# Side-chain changes in a nanobody designed against Immunity protein 30

Target, Immunity protein 30 from Pseudomonadota: MNRIDLINQLAAISQSDDIIELTAALIDSLSSSSPGVEMLDPILRFMESHPDWDFGLPGPLVHFVEKFYRRGYEEELLKSVQRRPTAHTAWMLNRIINGEKDAITKAKLIGVMQNASQNPSIDSATLERINHFLSLHQQ

Starting nanobody: QVQLVESGGGLVQAEGSLRLSCLVSGDTSLVILMGWYRQAPGKQREFVARITGTGKISYADSVRGRFTISKDNSKKTLYLQMGSLQPEDTAVYYCRLFALGNYWGQGTQVTVSS

A model of the two together, with the target as the first chain:
């Protein structure tokens, strides 16, 4: 499965579908092909395009993307949040912040979340979620 | 372009059996999921059975133990063997393919008389 095939398969999912079941089957197929980090961008862009869709808690897409922790995942997530934050991607960023031990890197990541709250495309639910996360990191 | 053509529907008595077929034509590479759904009059379309590209099979609770999904890759055909049919199984049955696109057949009517 290549990047273009993944984009087309994601685009074929509609809101009226069983999104969690279709994305689970898609991720199962993708995982069997030993995918690289280049597959993260189309998945993150798909979630960005559907901020009000329920992808699960965390669900198949998030779980797959997070498997690349410390193997390129963080860079791709930051690009996604900077383009357009969502409740899912803000929560994913908060999980990275919570796990970060280096104080300089942690402060940089909190800065990305602060900047995301100012994104002109942000929806009210995502903004509320980001503000909650930011309050947890104030000491 | 992908086409799905269902066949094998009809009228059957309660406790009877039917076998539905779904012939798939066109590009069938990268199959993610194939399945059967049904829609009874006045109801929403509901899941019946599916098989994923990795071979995982699932059934709706209402048909588990009575229906069997299978496929024949050489014939490009998906099957639904329906046993112990009840009037509640009366519906239009749709074949679905999720691959590079998301495709539906036109449906085949199954009517179970008491």
């Amino acid at each position: 499965m290549n990047r273009i095939d993944l984009i087309n398969q994601l685009a074929a999912i509609s809101q009226s579908d069983d999104i969690i079941e279709l994305t689970a089957a898609l991720i199962d197929s993708l995982s069997s092909s030993s995918p690289g980090v280049e597959m993260l961008d189309p998945i993150l862009r798909f979630m960005e395009s559907h901020p009000d869709w329920d992808f699960g808690l965390p669900g198949p897409l998030v779980h797959f993307v997070e498997k690349f922790y410390r193997r390129g995942y963080e860079e791709e997530l930051l690009k996604s949040v900077q383009r357009r934050p969502t409740a899912h991607t803000a929560w994913m960023l908060n999980r990275i912040i919570n796990g970060e031990k280096d104080a300089i890197t942690k402060a940089k990541l909190i800065g990305v979340m602060q900047n995301a709250s100012q994104n002109p495309s942000i929806d009210s639910a995502t903004l509320e979620r980001i503000n909650h996360f930011l309050s947890l990191h104030q000491q | 372009q992908v086409q799905l053509v269902e066949s094998g529907g009809g009228l059957v008595q309660a406790e009877g059996s039917l076998r539905l077929s779904c012939l798939v034509s066109g590009d069938t590479s990268l199959v993610i999921l194939m399945g059967w759904y049904r829609q009874a009059p006045g109801k929403q379309r509901e899941f019946v059975a599916r098989i994923t590209g990795t071979g995982k099979i699932s059934y709706a609770d209402s048909v588990r133990g009575r229906f069997t999904i299978s496929k024949d890759n050489s014939k490009k055909t998906l099957y639904l063997q329906m046993g112990s049919l009840q009037p509640e199984d009366t519906a239009v049955y749709y074949c679905r393919l999720f691959a590079l696109g998301n495709y539906w057949g036109q449906g085949t009517q199954v009517t179970v008389s008491s």

The site was a mostly helical surface where the target's nonpolar A12, I13, L22, A25 and L26 lay among Q9 and the acidic D5, D17, D18, E21 and D28. The starting nanobody met it through CDR1 (L30, I32), CDR2 (R50, T54) and CDR3 (R96, F98, A99, L100, N102), numbered sequentially along the chain.

Binding was never measured, and all structures and effects described here were computed. Each step altered the nanobody and was compared with the parent sequence, the best design up to that point.

## 1. G101S

G101S was predicted to bind more weakly. This CDR3 glycine had only grazed target A12, yet with serine the complex could not be modelled reliably. Glycine may have permitted a loop shape less accessible to other residues.

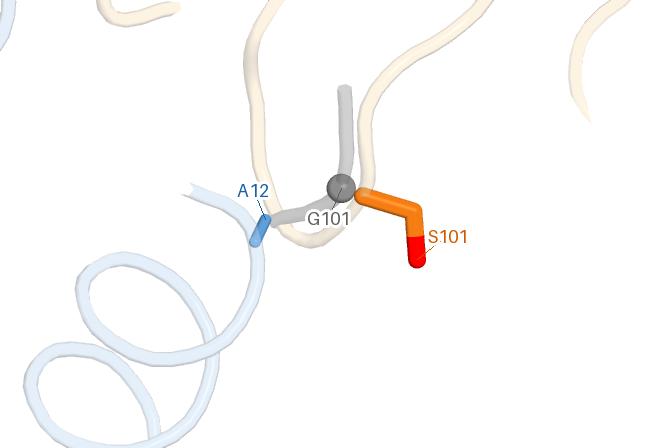
G101S beside target A12, with the old side chain gray, the new one orange and target residues blue. The close-ups each come from a single predicted structure, whose polar contacts are dashed; the description keeps to bonds found in a majority of the models.

## 2. L30K/I32L/N102D

L30K/I32L/N102D outperformed the starting design in silico and became the parent sequence. In CDR1, K30 kept leucine's contact with target D5, adding a salt bridge to it and a backbone hydrogen bond to Q9. L32 still lay against target Q9 and L26 but left A25. In CDR3, D102 traded hydrogen bonds to target A12 and D17 for one to S16, and sat near the like-charged D18.

Nanobody R96 moved its salt bridge from target D17 to D18, while Y37 and T52 gained hydrogen bonds to target E21 and D28, respectively. Nanobody F98 and A99 lost contacts with Q9. Better pairing with the target's acids plausibly helped, although no single change could be credited.

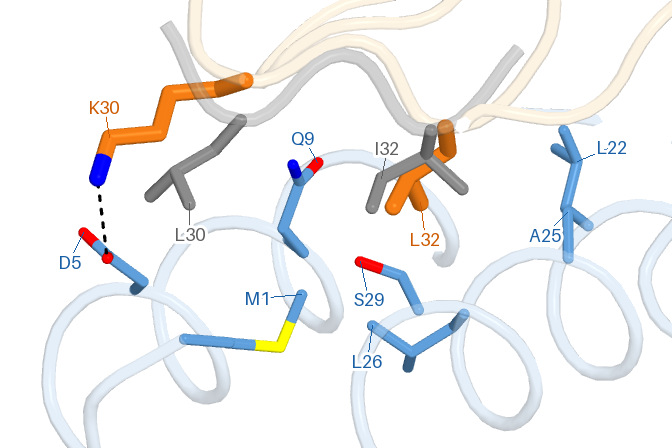
L30K and I32L among target residues including D5, Q9, A25 and L26.

## 3. L33K

L33K was expected to be a much weaker binder. The CDR1 leucine had rested against target A25, and lysine left the docking uncertain. Despite the acids nearby, this spot probably suited a nonpolar side chain.

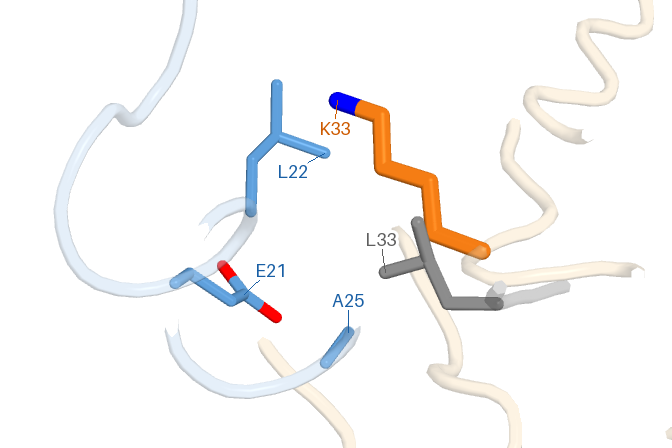
L33K with target E21, L22 and A25.

## 4. T54R/R96Y/F98Y

T54R/R96Y/F98Y was far inferior by the score and gave no dependable complex. T54 had hydrogen-bonded to target D28, R96 had formed salt bridges with D18 and E21, and F98 had covered A12, I13 and L22. Losing the positive charge at 96 or bringing a hydroxyl to the nonpolar patch could each have been costly.

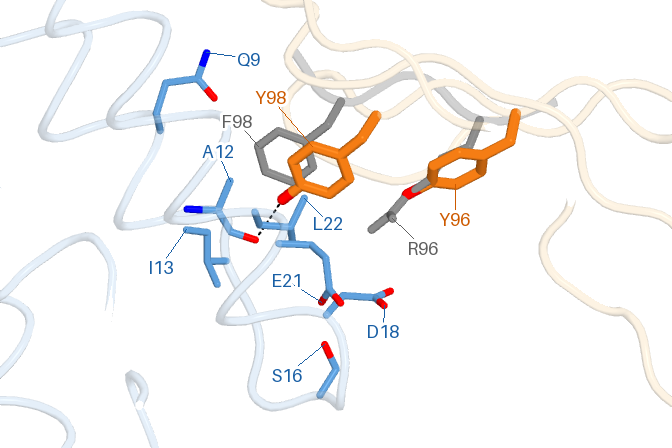
R96Y and F98Y near target A12, I13, D18, E21 and L22.

## 5. L33R

L33R was predicted to diminish binding sharply. Like lysine, arginine replaced leucine's contact with target A25 and yielded no trustworthy arrangement, again suggesting that a long, charged side chain fitted poorly here.

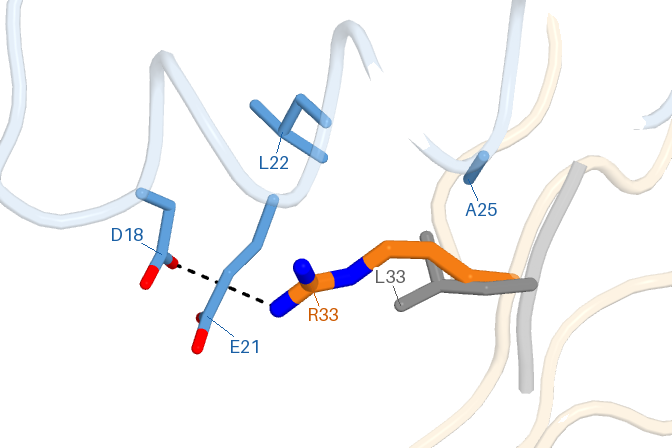
L33R with target D18, E21, L22 and A25.

## 6. L33S/G101S/D102L

L33S/G101S/D102L underperformed badly in silico. S33 only brushed target E21 and A25, and S101 was similarly marginal at A12 and Q15. L102 exchanged the hydrogen bond to target S16 for packing against Q15 and L22. Nanobody K30 and L100 both lost backbone hydrogen bonds to Q9, and L100 shifted from N8 toward D5. Removing the charge near target D18 evidently did not offset the combined losses.

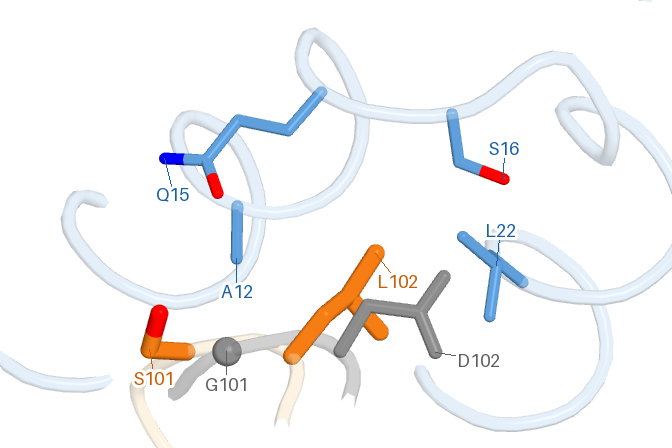
G101S and D102L near target A12, Q15, S16 and L22.

## 7. L32N/R96I/D102N

L32N/R96I/D102N was predicted to bind far more weakly, and its placement was unresolved. A polar amide replaced the leucine against target Q9 and L26, while isoleucine could not reproduce the salt bridges of R96. Restoring the original N102 did not rescue the combination.

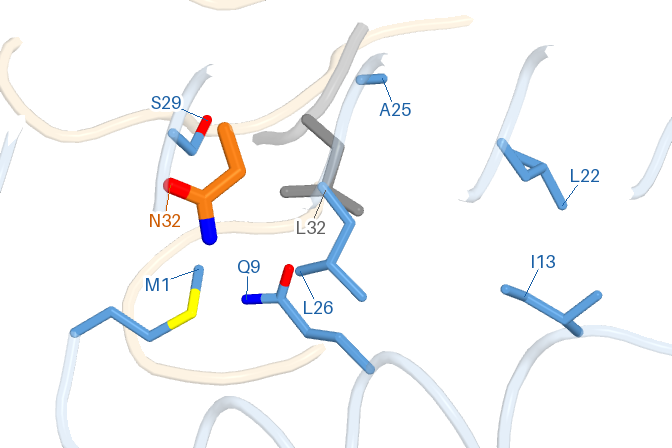
L32N among target residues including Q9, L22, A25 and L26.

## 8. S58D

S58D was expected to be a stronger binder and was carried forward. Neither serine nor aspartate at this CDR2 position made lasting contact with the target, although nanobody R96 gained packing against target D18. The effect was presumably indirect, and the contacts did not establish its cause.

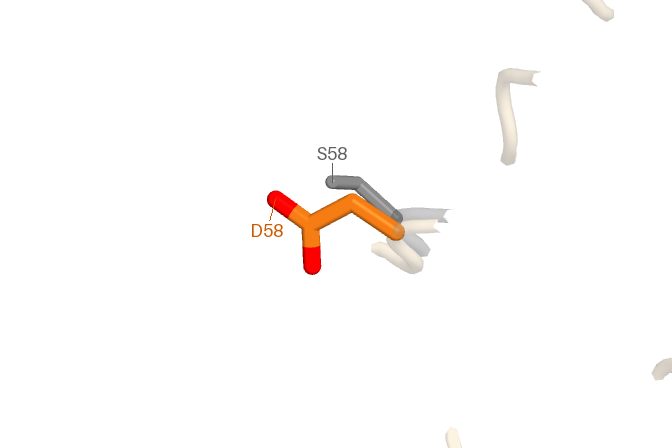
S58D, with no target residue close enough to be drawn.

## 9. R50I/R96Q/F98Y

R50I/R96Q/F98Y was markedly inferior by the score, with no reliable binding mode. It removed both arginines that paired with target E21, including the link from R96 to D18, and put tyrosine at the nonpolar patch. Uncompensated target acids were a likely cause, though the changes were not separated.

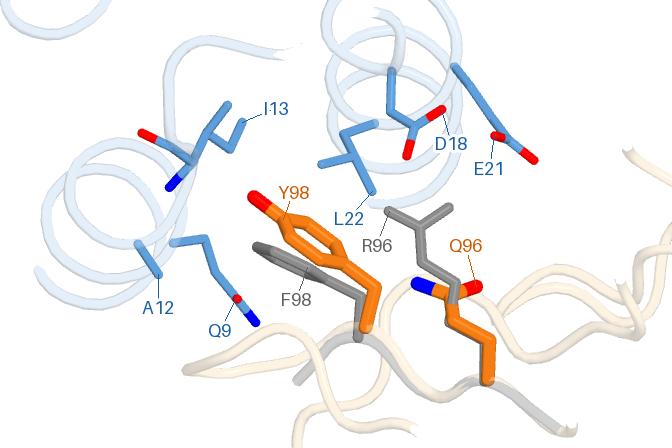
R96Q and F98Y laid onto the parent sequence's pose, near target I13, D18, E21 and L22.

## 10. L33Y

L33Y was predicted to diminish binding greatly. Leucine had by then contacted both E21 and A25 of the target, whereas tyrosine leaned on L22. Nanobody Y37 switched its hydrogen bond from target E21 to D18, and R96 lost its salt bridge to E21. The ring appeared too bulky to preserve the arrangement around that glutamate.

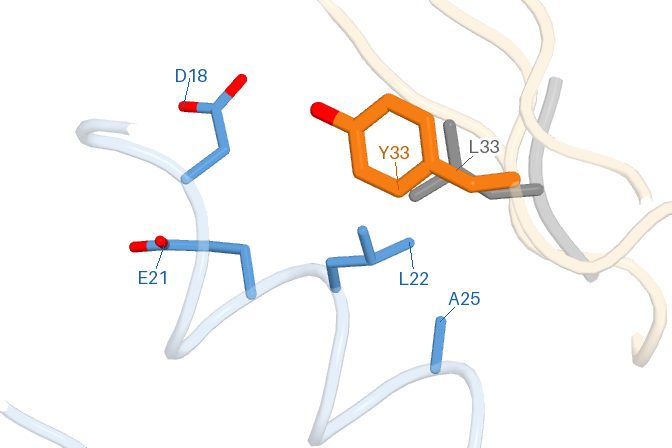
L33Y with target D18, E21, L22 and A25.

## 11. L33V/T52F/F98Y

L33V/T52F/F98Y strongly underperformed in silico and could not be docked with confidence. Valine shortened the side chain facing target E21 and A25, phenylalanine removed the hydroxyl that had bonded to D28, and tyrosine added one where F98 had met A12, I13 and L22. Any of these might have contributed.

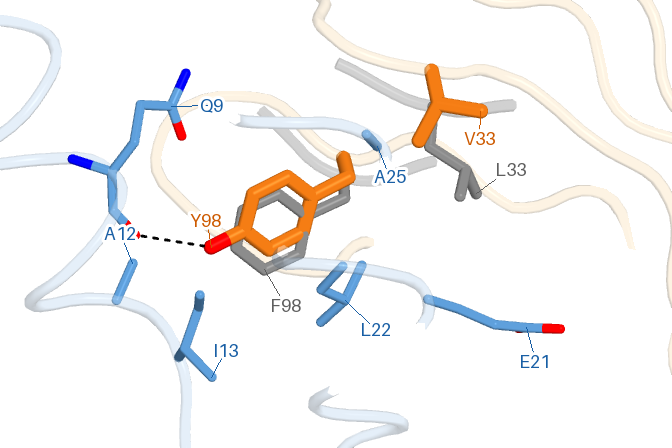
L33V and F98Y near target A12, I13, E21, L22 and A25.

## 12. L100F

L100F was predicted to bind more tightly and joined the parent sequence. The CDR3 phenylalanine retained leucine's packing against target N8 and Q9 and its backbone hydrogen bond to Q9, while also reaching D5. The broader ring probably covered more of this helix face, outweighing the loss of packing between nanobody R96 and target D18.

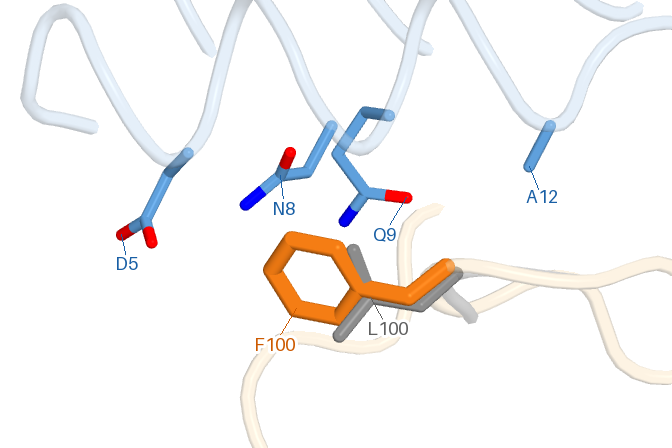
L100F against target D5, N8, Q9 and A12.

## 13. L32N/R96N/F100R

L32N/R96N/F100R was expected to be a far weaker binder, and no convincing complex emerged. Asparagines replaced the leucine against target L26 and the arginine bridging D18 and E21. Arginine at 100 could in principle have paired with target D5, but it sacrificed the aromatic packing and did not rescue the set.

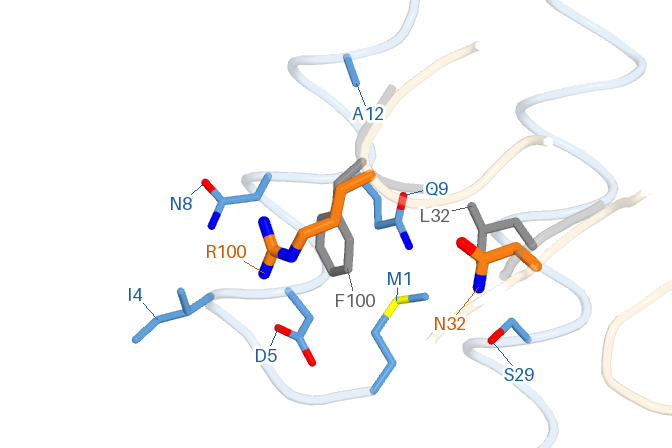
L32N and F100R laid onto the parent sequence's pose, near target D5, N8, Q9 and A12.

## 14. L32I/L33G/G101R

L32I/L33G/G101R was greatly inferior by the score, with an uncertain orientation. Isoleucine had been accommodated at 32 in the starting design. The likelier causes were glycine at 33, which left no side chain for target E21 and A25, and bulky arginine replacing the glycine beside target A12.

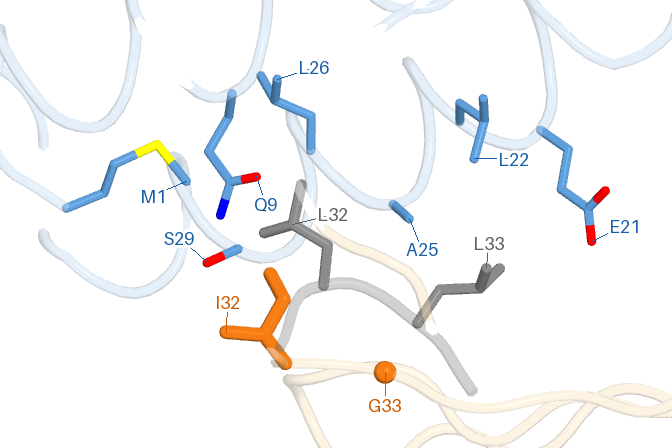
L32I and L33G laid onto the parent sequence's pose, near target Q9, E21, A25 and L26.

## 15. R96K

R96K was predicted to diminish binding. Arginine had bridged target D18 and E21, but lysine held no persistent contact. Nanobody R50 picked up D18, L33 lost its packing, Y37 lost its hydrogen bond, and D58 approached the like-charged target E21. Charge alone seemed insufficient, with arginine's longer reach and branched guanidinium group probably needed to span both acids.

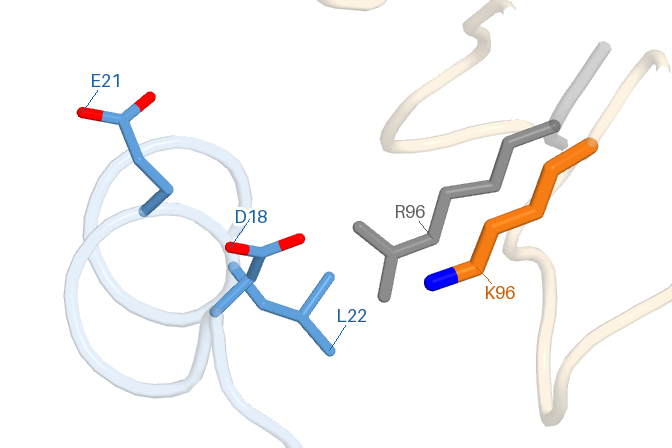
R96K with target D18, E21 and L22.

## 16. F98M

F98M was predicted to bind much more weakly. Methionine touched the same target residues as phenylalanine (A12, I13 and L22), so the contacts did not explain the size of the loss. A flat, rigid ring may have filled the patch better than a flexible chain.

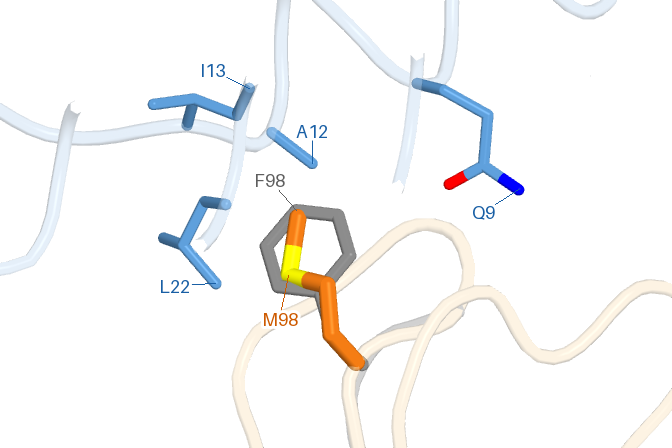
F98M against target Q9, A12, I13 and L22.

## 17. K30H/L32H/R50D

K30H/L32H/R50D underperformed severely in silico and had no well-defined position on the target. Mostly neutral histidines replaced the lysine paired with target D5 and the leucine against L26, while aspartate put a negative charge where R50 had paired with E21. Poorer charge complementarity probably contributed.

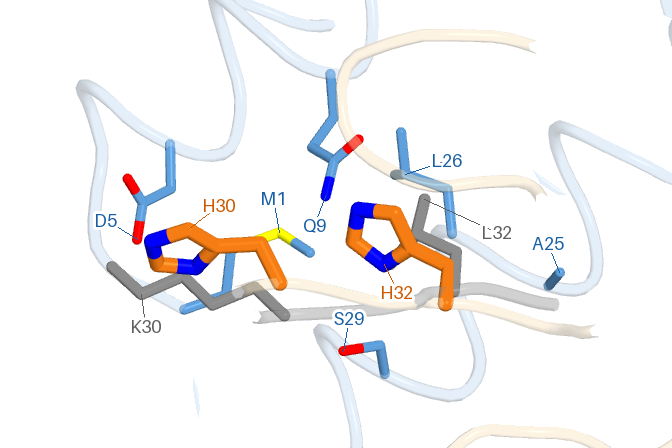
K30H and L32H laid onto the parent sequence's pose, near target D5, Q9, A25 and L26.

## Final design and target preferences

The best design, from step 12, carried L30K/I32L/S58D/L100F/N102D. It was far superior to the starting nanobody by the score, and its interface was modelled with confidence.

Final nanobody: QVQLVESGGGLVQAEGSLRLSCLVSGDTSKVLLMGWYRQAPGKQREFVARITGTGKIDYADSVRGRFTISKDNSKKTLYLQMGSLQPEDTAVYYCRLFAFGDYWGQGTQVTVSS

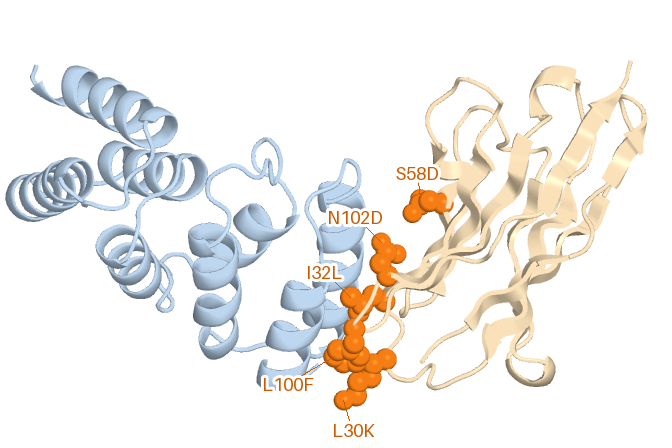
The final complex, with the target pale blue, the nanobody pale orange and side chains differing from the start as orange spheres.

The predictions favored a nonpolar center bordered by partners for the target's acids. In the center, leucines at nanobody positions 32 and 33 met target L26 and A25, F98 covered A12, I13 and L22, and F100 lay along D5, N8 and Q9. At the border, nanobody K30 paired with target D5, R50 with E21, and R96 with both D18 and E21. Hydroxyls on nanobody Y37, T52 and T54 supplied hydrogen bonds to target E21 and D28. Aspartate at 58 was favored without direct contact, whereas D102 was retained only as part of a group.

Single changes argued against charged or aromatic residues at 33, lysine at 96, methionine at 98 and serine in place of G101. Polar residues at 32, tyrosine at 98 and removal of the positive charges at 30 and 50 also looked unfavorable, but were tested only in combinations.